Researcher: The target is a RADIALIS-like protein from rosids: MASSSWTDEENKAFERALAVYDKDTPDRWHNVARATGGAKTPEEVKIQYELLVKDVKNIESGQVPFPNYTTIDND

The starting nanobody is: QVQLQESGGGLVQAGGSLRLSCAKSGRAFLTILMGWFRQAPGKEREFVAAITSIRGTTNYADSVKGRFTILRDKGMNTAYLQMNSLEPEDTAVYYCAATYRSASSRRLENFWGQGTQVTVSS

Here is the predicted structure of the unmutated complex.
């Protein structure tokens, strides 16, 4: 994957930030970006959030069955 | 890689309660879904409950609806299964399961814990 990928530290901070800044306020994505460590822009964290929402909706619709476990990242 | 560790299992009398916990460690992938399965002796592993990240949508097996509640912490680091009104048929090994998006992949990845024994005596 490209060097622009998210680190473990960024992922941890991002998930915590989404829990803290959980209202759709005008400054939500600026706050999330800052809490994520400052290397991601508000736009980048919003895009990441939208990808997570898409993944969640796919699971809720039954598109990805829960028992399909244990794959290894092959990229 | 990602590791899931269950805790909170044990022996309890019928009608009693237990709370199971599942903690994520290792790689810090973005959490999509966490949930619980169980396997009784001689039976196939069956779904119990799941909760999604972000939206917090819950799903339950019919056999546990109204008795079990799945919960999560705000950061999706830990999932819990509150089990009330336990019955002997709830006796099983309970497995935490989770679905993540890895930092280096465009695909969802799924992981299992090692399991924790729950025994409900009459």
């Amino acid at each position: 994957m490209a060097s622009s990928s998210w680190t473990d530290e960024e992922n941890k901070a991002f998930e915590r930030a989404l829990a803290v800044y959980d209202k759709d306020t005008p400054d939500r994505w600026h706050n999330v970006a800052r809490a994520t460590g400052g290397a991601k822009t508000p736009e980048e964290v919003k895009i990441q959030y939208e990808l997570l929402v898409k993944d969640v909706k796919n699971i809720e619709s039954g598109q990805v069955p829960f028992p399909n476990y244990t794959t290894i990242d092959n990229d | 890689q990602v590791q899931l560790q269950e805790s909170g299992g044990g022996l309890v009398q019928a009608g009693g309660s237990l709370r199971l916990s599942c903690a994520k460690s290792g790689r810090a992938f973005l959490t999509i879904l966490m949930g619980w399965f169980r396997q009784a002796p001689g039976k196939e592993r069956e779904f119990v409950a799941a909760i999604t990240s972000i939206r917090g949508t819950t799903n339950y097996a019919d056999s546990v609806k109204g008795r079990f509640t799945i919960l999560r912490d705000k950061g999706m680091n830990t999932a819990y299964l509150q089990m009330n009104s336990l019955e002997p048929e709830d006796t099983a090994v309970y497995y935490c399961a989770a679905t993540y998006r890895s930092a280096s992949s465009r695909r969802l990845e799924n992981f299992w814990g090692q399991g924790t024994q729950v025994t409900v005596s009459s």

Where does it sit?

Modeller: Every structure and binding effect here is computed, not measured. Numbering runs sequentially along each chain, without an antibody scheme. CDR1 lies against the target's helices from Asp8 to Glu15 and Gln48 to Ile59, CDR2 reaches Glu60, and CDR3 and the framework meet a loop carrying Phe66 and Tyr69. This design is our first reference.

Researcher: What is the expected outcome of I32Y with A97D?

Modeller: Binding is likely impaired, so the reference stays. In CDR1, Tyr32 gains a hydrogen bond to target Asp55 but loses isoleucine's contact with Val56. In CDR3, Asp97 loses target Tyr69 and puts a charge beside Phe66, which may be costly. Either change could be responsible.

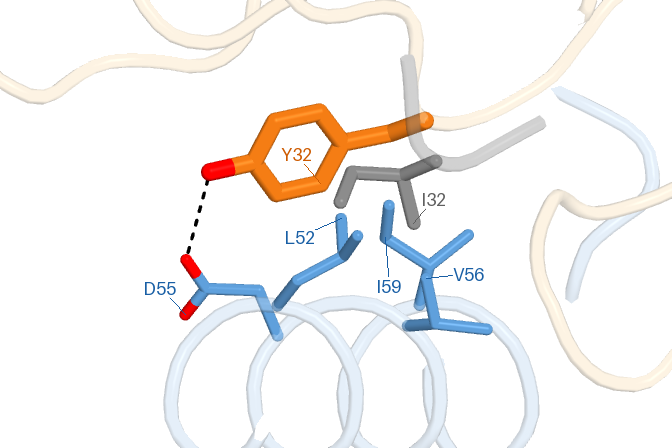
I32Y beside target Leu52, Asp55, Val56 and Ile59, with the old side chain gray, the new one orange and target residues blue. In every panel, a dashed line is a polar contact in that particular model; a bond that most other predictions lack is treated as absent in the text.

Researcher: Do A28T, F29R and L33A improve, impair or maintain binding?

Modeller: They likely maintain it, and we keep the reference. All lie in CDR1. Thr28 adds a backbone hydrogen bond to target Asp8, while Ala33 keeps Phe66 but no longer reaches Ile59. Position 29 only grazes the target with either side chain. Small gains and losses may cancel.

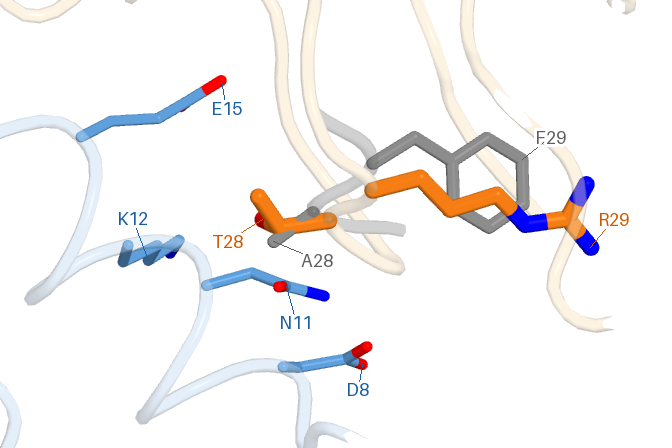
A28T and F29R near target Asp8, Asn11, Lys12 and Glu15.

Researcher: Would ordering L30W with I32Y give me a better binder?

Modeller: No, a worse one is predicted. Leu30 nestles among target Asn11, Phe14, Glu15 and Gln48. Tryptophan trades Asn11 and Gln48 for Leu18 and Leu52, and Tyr32 again loses Val56. The nanobody shifts and two CDR1 hydrogen bonds disappear, suggesting too much bulk.

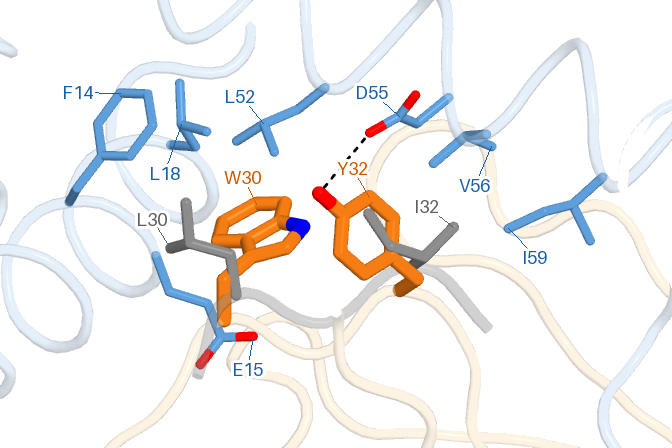
L30W and I32Y with target Phe14, Glu15, Leu18, Leu52, Asp55, Val56 and Ile59.

Researcher: Does the I54S, R101I variant retain less affinity?

Modeller: Yes, far less is predicted. In the reference, CDR2's Ile54 rests against target Tyr49 and Leu52, and CDR3's Arg101 forms a salt bridge with Asp55. The changes remove hydrophobic bulk and positive charge together. The variant cannot be placed reliably, so its contacts are unknown.

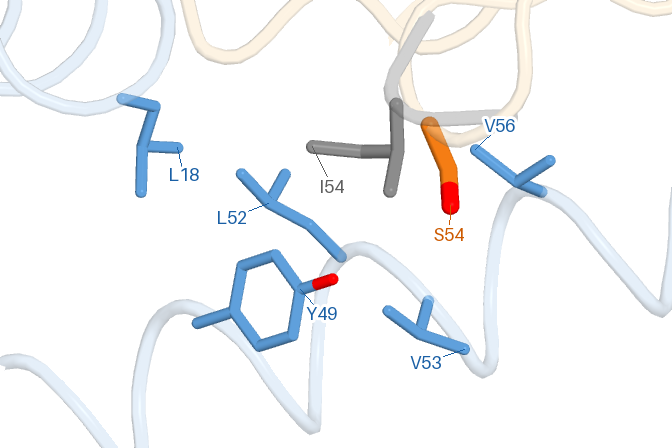
I54S laid onto the earlier design's pose, near target Tyr49, Leu52 and Val53.

Researcher: Evaluate I54L with R101P: better, worse or equivalent?

Modeller: Far worse in the prediction, again without a trustworthy placement. Leucine keeps position 54 hydrophobic but alters its shape. Proline cannot form the bridge to target Asp55 and constrains the backbone. Losing Arg101 is a shared suspect, though neither round isolates it.

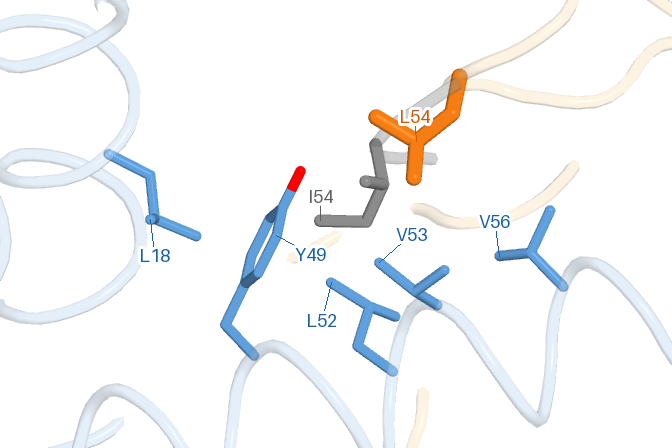
I54L near target Tyr49, Leu52 and Val53.

Researcher: What should I expect from T99V with S104N?

Modeller: Likely improved binding, and this becomes the reference. Both are in CDR3. Thr99 hydrogen-bonds to target Tyr69, whereas the similarly shaped valine lies against Ile59, Phe66 and Tyr69, plausibly suiting that hydrophobic patch. Ser104 has no lasting contact, but asparagine reaches target Ser5 and Trp6 and hydrogen-bonds to the Trp6 backbone. Both may contribute.

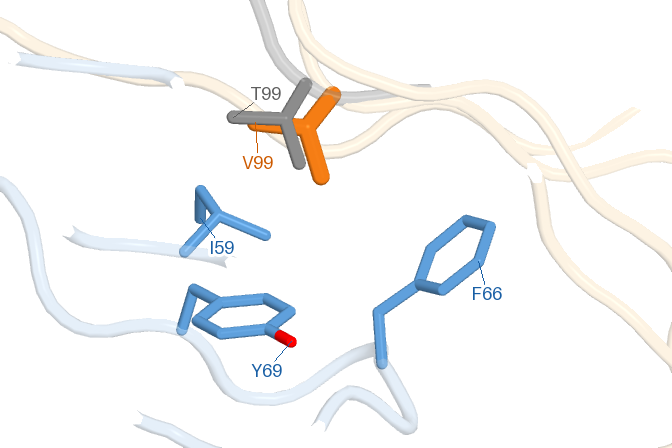
T99V among target Ile59, Phe66 and Tyr69.

Researcher: How do A28S, S102R and R106G affect binding?

Modeller: They likely improve it, and all three carry forward. Ser28 keeps the backbone bond to target Asn11 but loses Lys12, and CDR3's Arg102 only brushes Asp75. Gly106 gives up arginine's salt bridge to target Asp55, but also removes a positive charge near Lys54. Binder Arg101 now lies against target Leu51 and Leu52, so it may benefit from the vacated space.

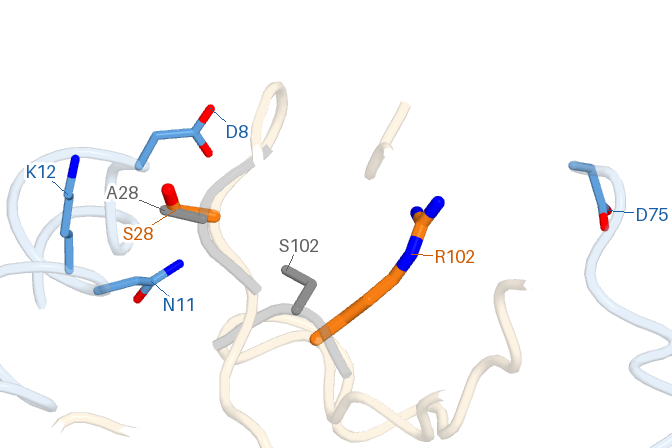
A28S and S102R with target Asp8, Asn11, Lys12 and Asp75.

Researcher: Would L108F with N110S be a better binder to order?

Modeller: No, it is expected to be worse. In CDR3, Phe108 touches target Asp55 just as leucine does. Asn110 rests on target Tyr69 and hydrogen-bonds to its backbone, and the shorter serine does neither. Binder Arg101 also loses target Leu51 and Leu52, so the cost may spread along the loop.

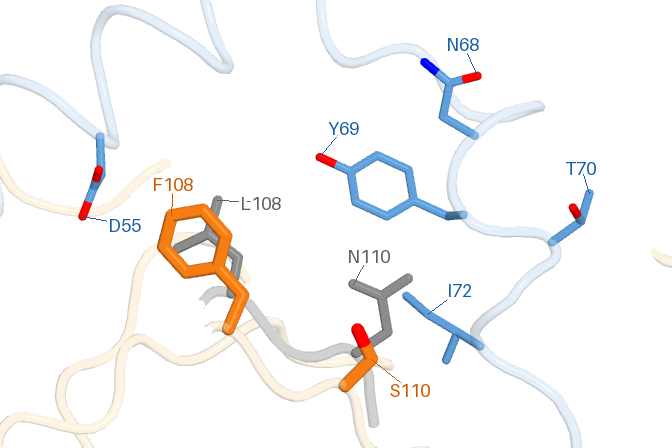
L108F and N110S near target Asp55, Tyr69 and Ile72.

Researcher: Does R101E with N110Q retain less affinity?

Modeller: Yes, by prediction. Arg101 bridges to target Asp55, hydrogen-bonds to Gln48 and touches Leu51 and Leu52. Glutamate keeps only Leu52 and sets a negative charge near Asp55, which probably repels it. Gln110 touches target Phe66 and Tyr69 but lacks asparagine's backbone bond, another possible cost.

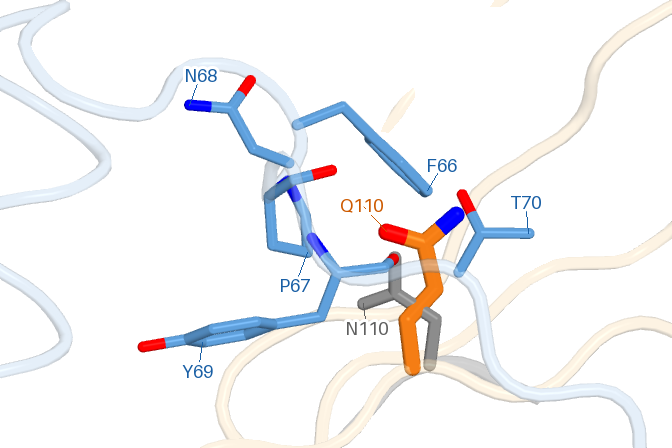
N110Q beside target Phe66, Pro67 and Tyr69.

Researcher: Is L33P with R101L better, worse or equivalent?

Modeller: It is predicted to be far worse, with no dependable binding position. Leu33 touches target Phe66 in the reference, and proline could distort the backbone there. Leu101 might suit the target's nearby leucines, but cannot supply arginine's bonds to Gln48 and Asp55.

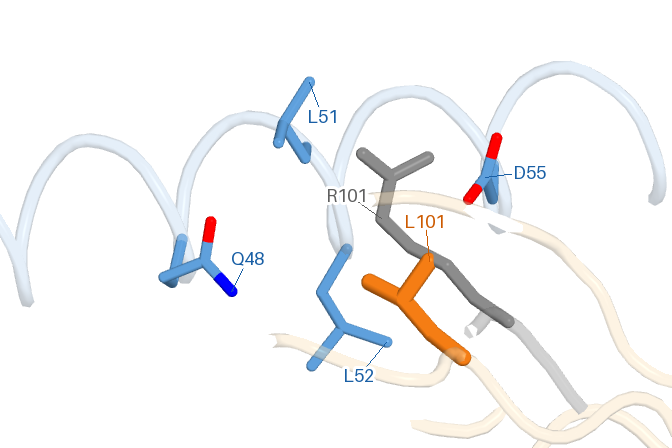
R101L near target Gln48, Leu51, Leu52 and Asp55.

Researcher: What is the expected outcome of S28N with L108I?

Modeller: Likely improved, giving a new reference. Asn28 keeps the backbone bond to target Asn11, adds one to Asp8 and touches Lys12, perhaps seating CDR1 more firmly. Ile108 only skims target Asp55, which leucine contacts fully. The gain comes despite binder Lys24 losing its salt bridge to Glu15 and Asn110 its bond to Tyr69.

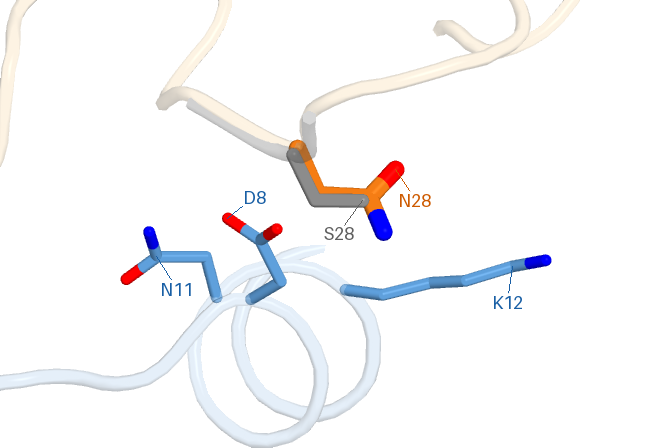
S28N beside target Asp8, Asn11 and Lys12.

Researcher: Do T31R, I54L and I108V improve, impair or maintain binding?

Modeller: They likely impair it greatly. CDR1's Thr31 hydrogen-bonds to target Glu15 through both backbone and side chain. Arginine keeps only the backbone bond and forms no salt bridge, despite its complementary charge. Leu54 keeps isoleucine's contacts and adds target Val56, while position 108 stays marginal. The lost hydroxyl is a plausible cause, though not an isolated one.

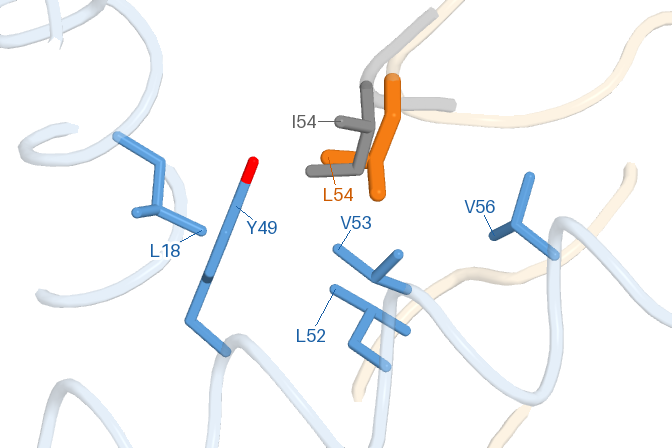
I54L among target Tyr49, Leu52, Val53 and Val56.

Researcher: Would ordering L30N, I32L and N104D get me a better binder?

Modeller: No, the prediction is much worse. Asn30 hydrogen-bonds to target Asn11 and Gln48 but abandons leucine's packing against Phe14 and Leu52, probably a poor exchange. Leu32 keeps isoleucine's contacts and adds Leu52. Asp104 loses hold of target Ser5 and Trp6, perhaps because its carboxylate cannot donate a hydrogen bond as an amide can.

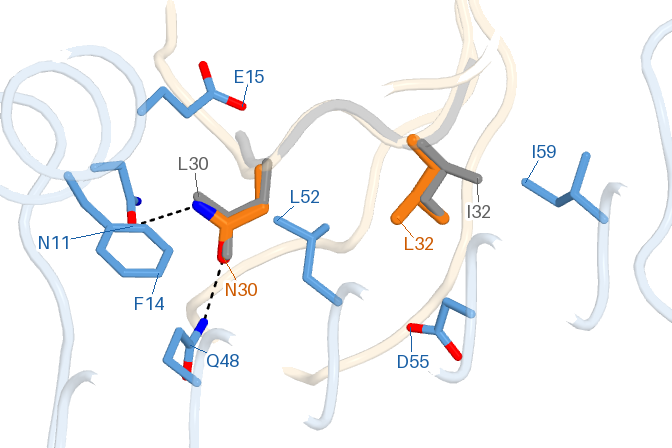
L30N and I32L with target Asn11, Phe14, Gln48, Leu52, Asp55 and Ile59.

Researcher: Does the A103L, E109W variant retain less affinity?

Modeller: Yes, much less is expected. In CDR3, Ala103 touches target Trp6 and makes a backbone bond to Gln48. Leucine spreads onto Asn11, Phe14 and Gln48 but loses that bond. Trp109 reaches target Thr71 and Ile72, where glutamate has no stable contact. Crowding is possible, but the contacts don't explain so large a drop.

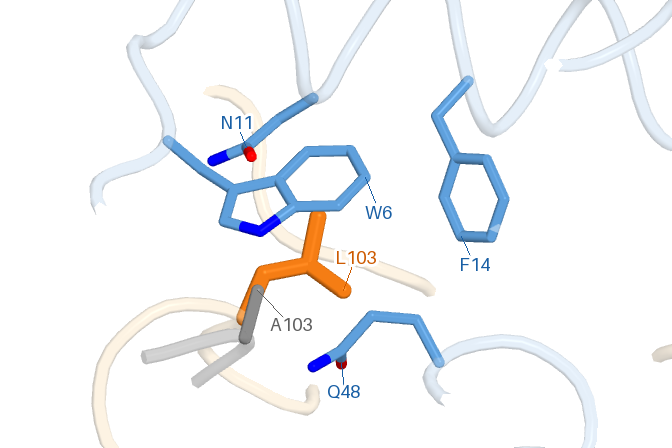
A103L among target Trp6, Asn11, Phe14 and Gln48.

Researcher: Evaluate R27K, T31D and R102F.

Modeller: A far worse binder is predicted. In CDR1, Lys27 stays positive yet loses arginine's salt bridge to target Asp8. Asp31 loses both of threonine's bonds to Glu15, plausibly through repulsion between the acids. Position 102 has no consistent contact either way, which points toward the CDR1 changes.

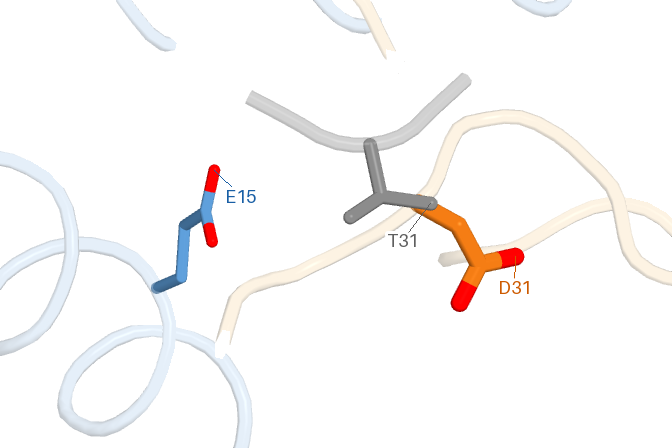
T31D near target Glu15.

Researcher: What should I expect from T31Y with L33R?

Modeller: Binding is likely impaired, by a large margin. Tyr31 keeps only the backbone bond to target Glu15, its hydroxyl presumably sitting too far out to replace threonine's. Arg33 retains leucine's contacts with target Ile59 and Phe66 and bonds to the Val64 backbone, but brings charge to a hydrophobic patch, which may hurt too.

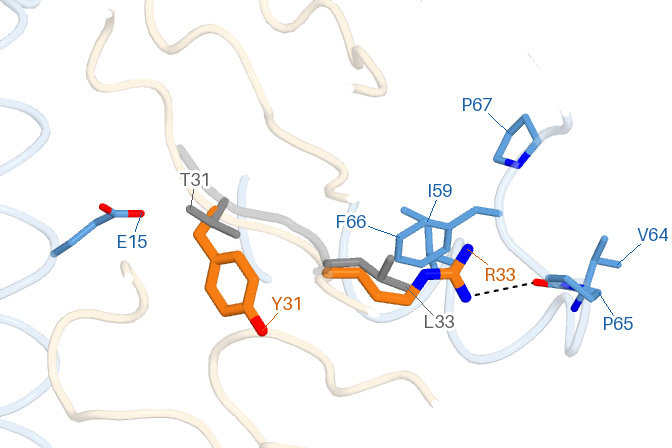
T31Y and L33R with target Glu15, Ile59, Val64 and Phe66.

Researcher: How do T52S and S53D affect binding?

Modeller: They likely impair it severely. CDR2's Thr52 touches target Val56 and Glu60 and hydrogen-bonds to Glu60. Serine keeps only Val56, so threonine's methyl may help position the hydroxyl. Asp53 loses serine's faint contact with Val56, and its charge may be unwelcome near Glu60.

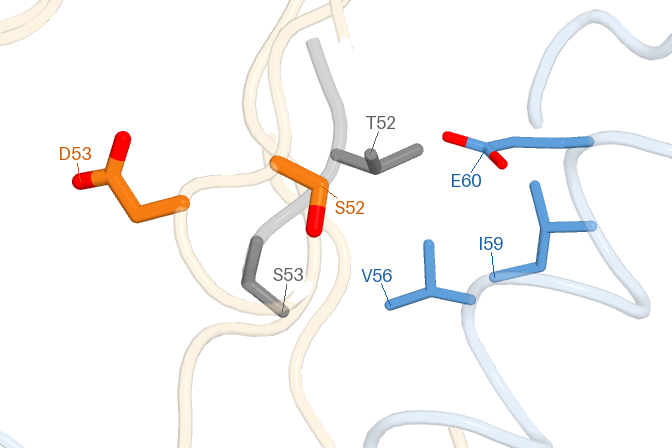
T52S and S53D near target Val56, Ile59 and Glu60.

Researcher: Which design comes out best overall?

Modeller: The reference established by S28N and L108I: QVQLQESGGGLVQAGGSLRLSCAKSGRNFLTILMGWFRQAPGKEREFVAAITSIRGTTNYADSVKGRFTILRDKGMNTAYLQMNSLEPEDTAVYYCAAVYRRANSGRIENFWGQGTQVTVSS

It carries A28N, T99V, S102R, S104N, R106G and L108I. It is predicted to bind far better than the start, with a confidently modelled interface.

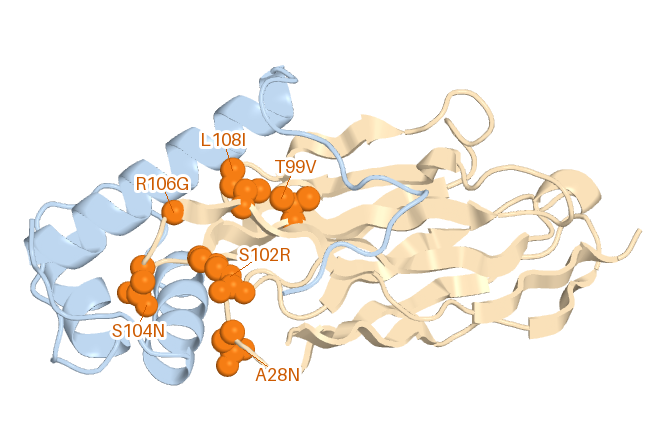
The final complex, with the target pale blue, the binder pale orange and side chains that differ from the start as orange spheres.

Researcher: So what does this target want from a binder?

Modeller: The predictions favor moderately sized hydrophobic side chains on its nonpolar patches: binder Leu30 against target Phe14 and Leu52, Ile54 against Tyr49 and Val53, and Ile32, Leu33 and Val99 around Ile59. Around these, they favor precisely placed partners for the target's acids: Arg27 for Asp8, Thr31 for Glu15, Arg101 for Asp55, and Thr52, Arg55 and Thr57 for Glu60. Asn28, Ala103 and Asn104 add hydrogen bonds involving backbone atoms.

They disfavor acids facing the target's acids, large aromatics at binder positions 30 to 32, and replacing Thr31 or Arg101. Extra contacts alone do not ensure a predicted gain. Because every round combines changes, each single-position preference remains an inference.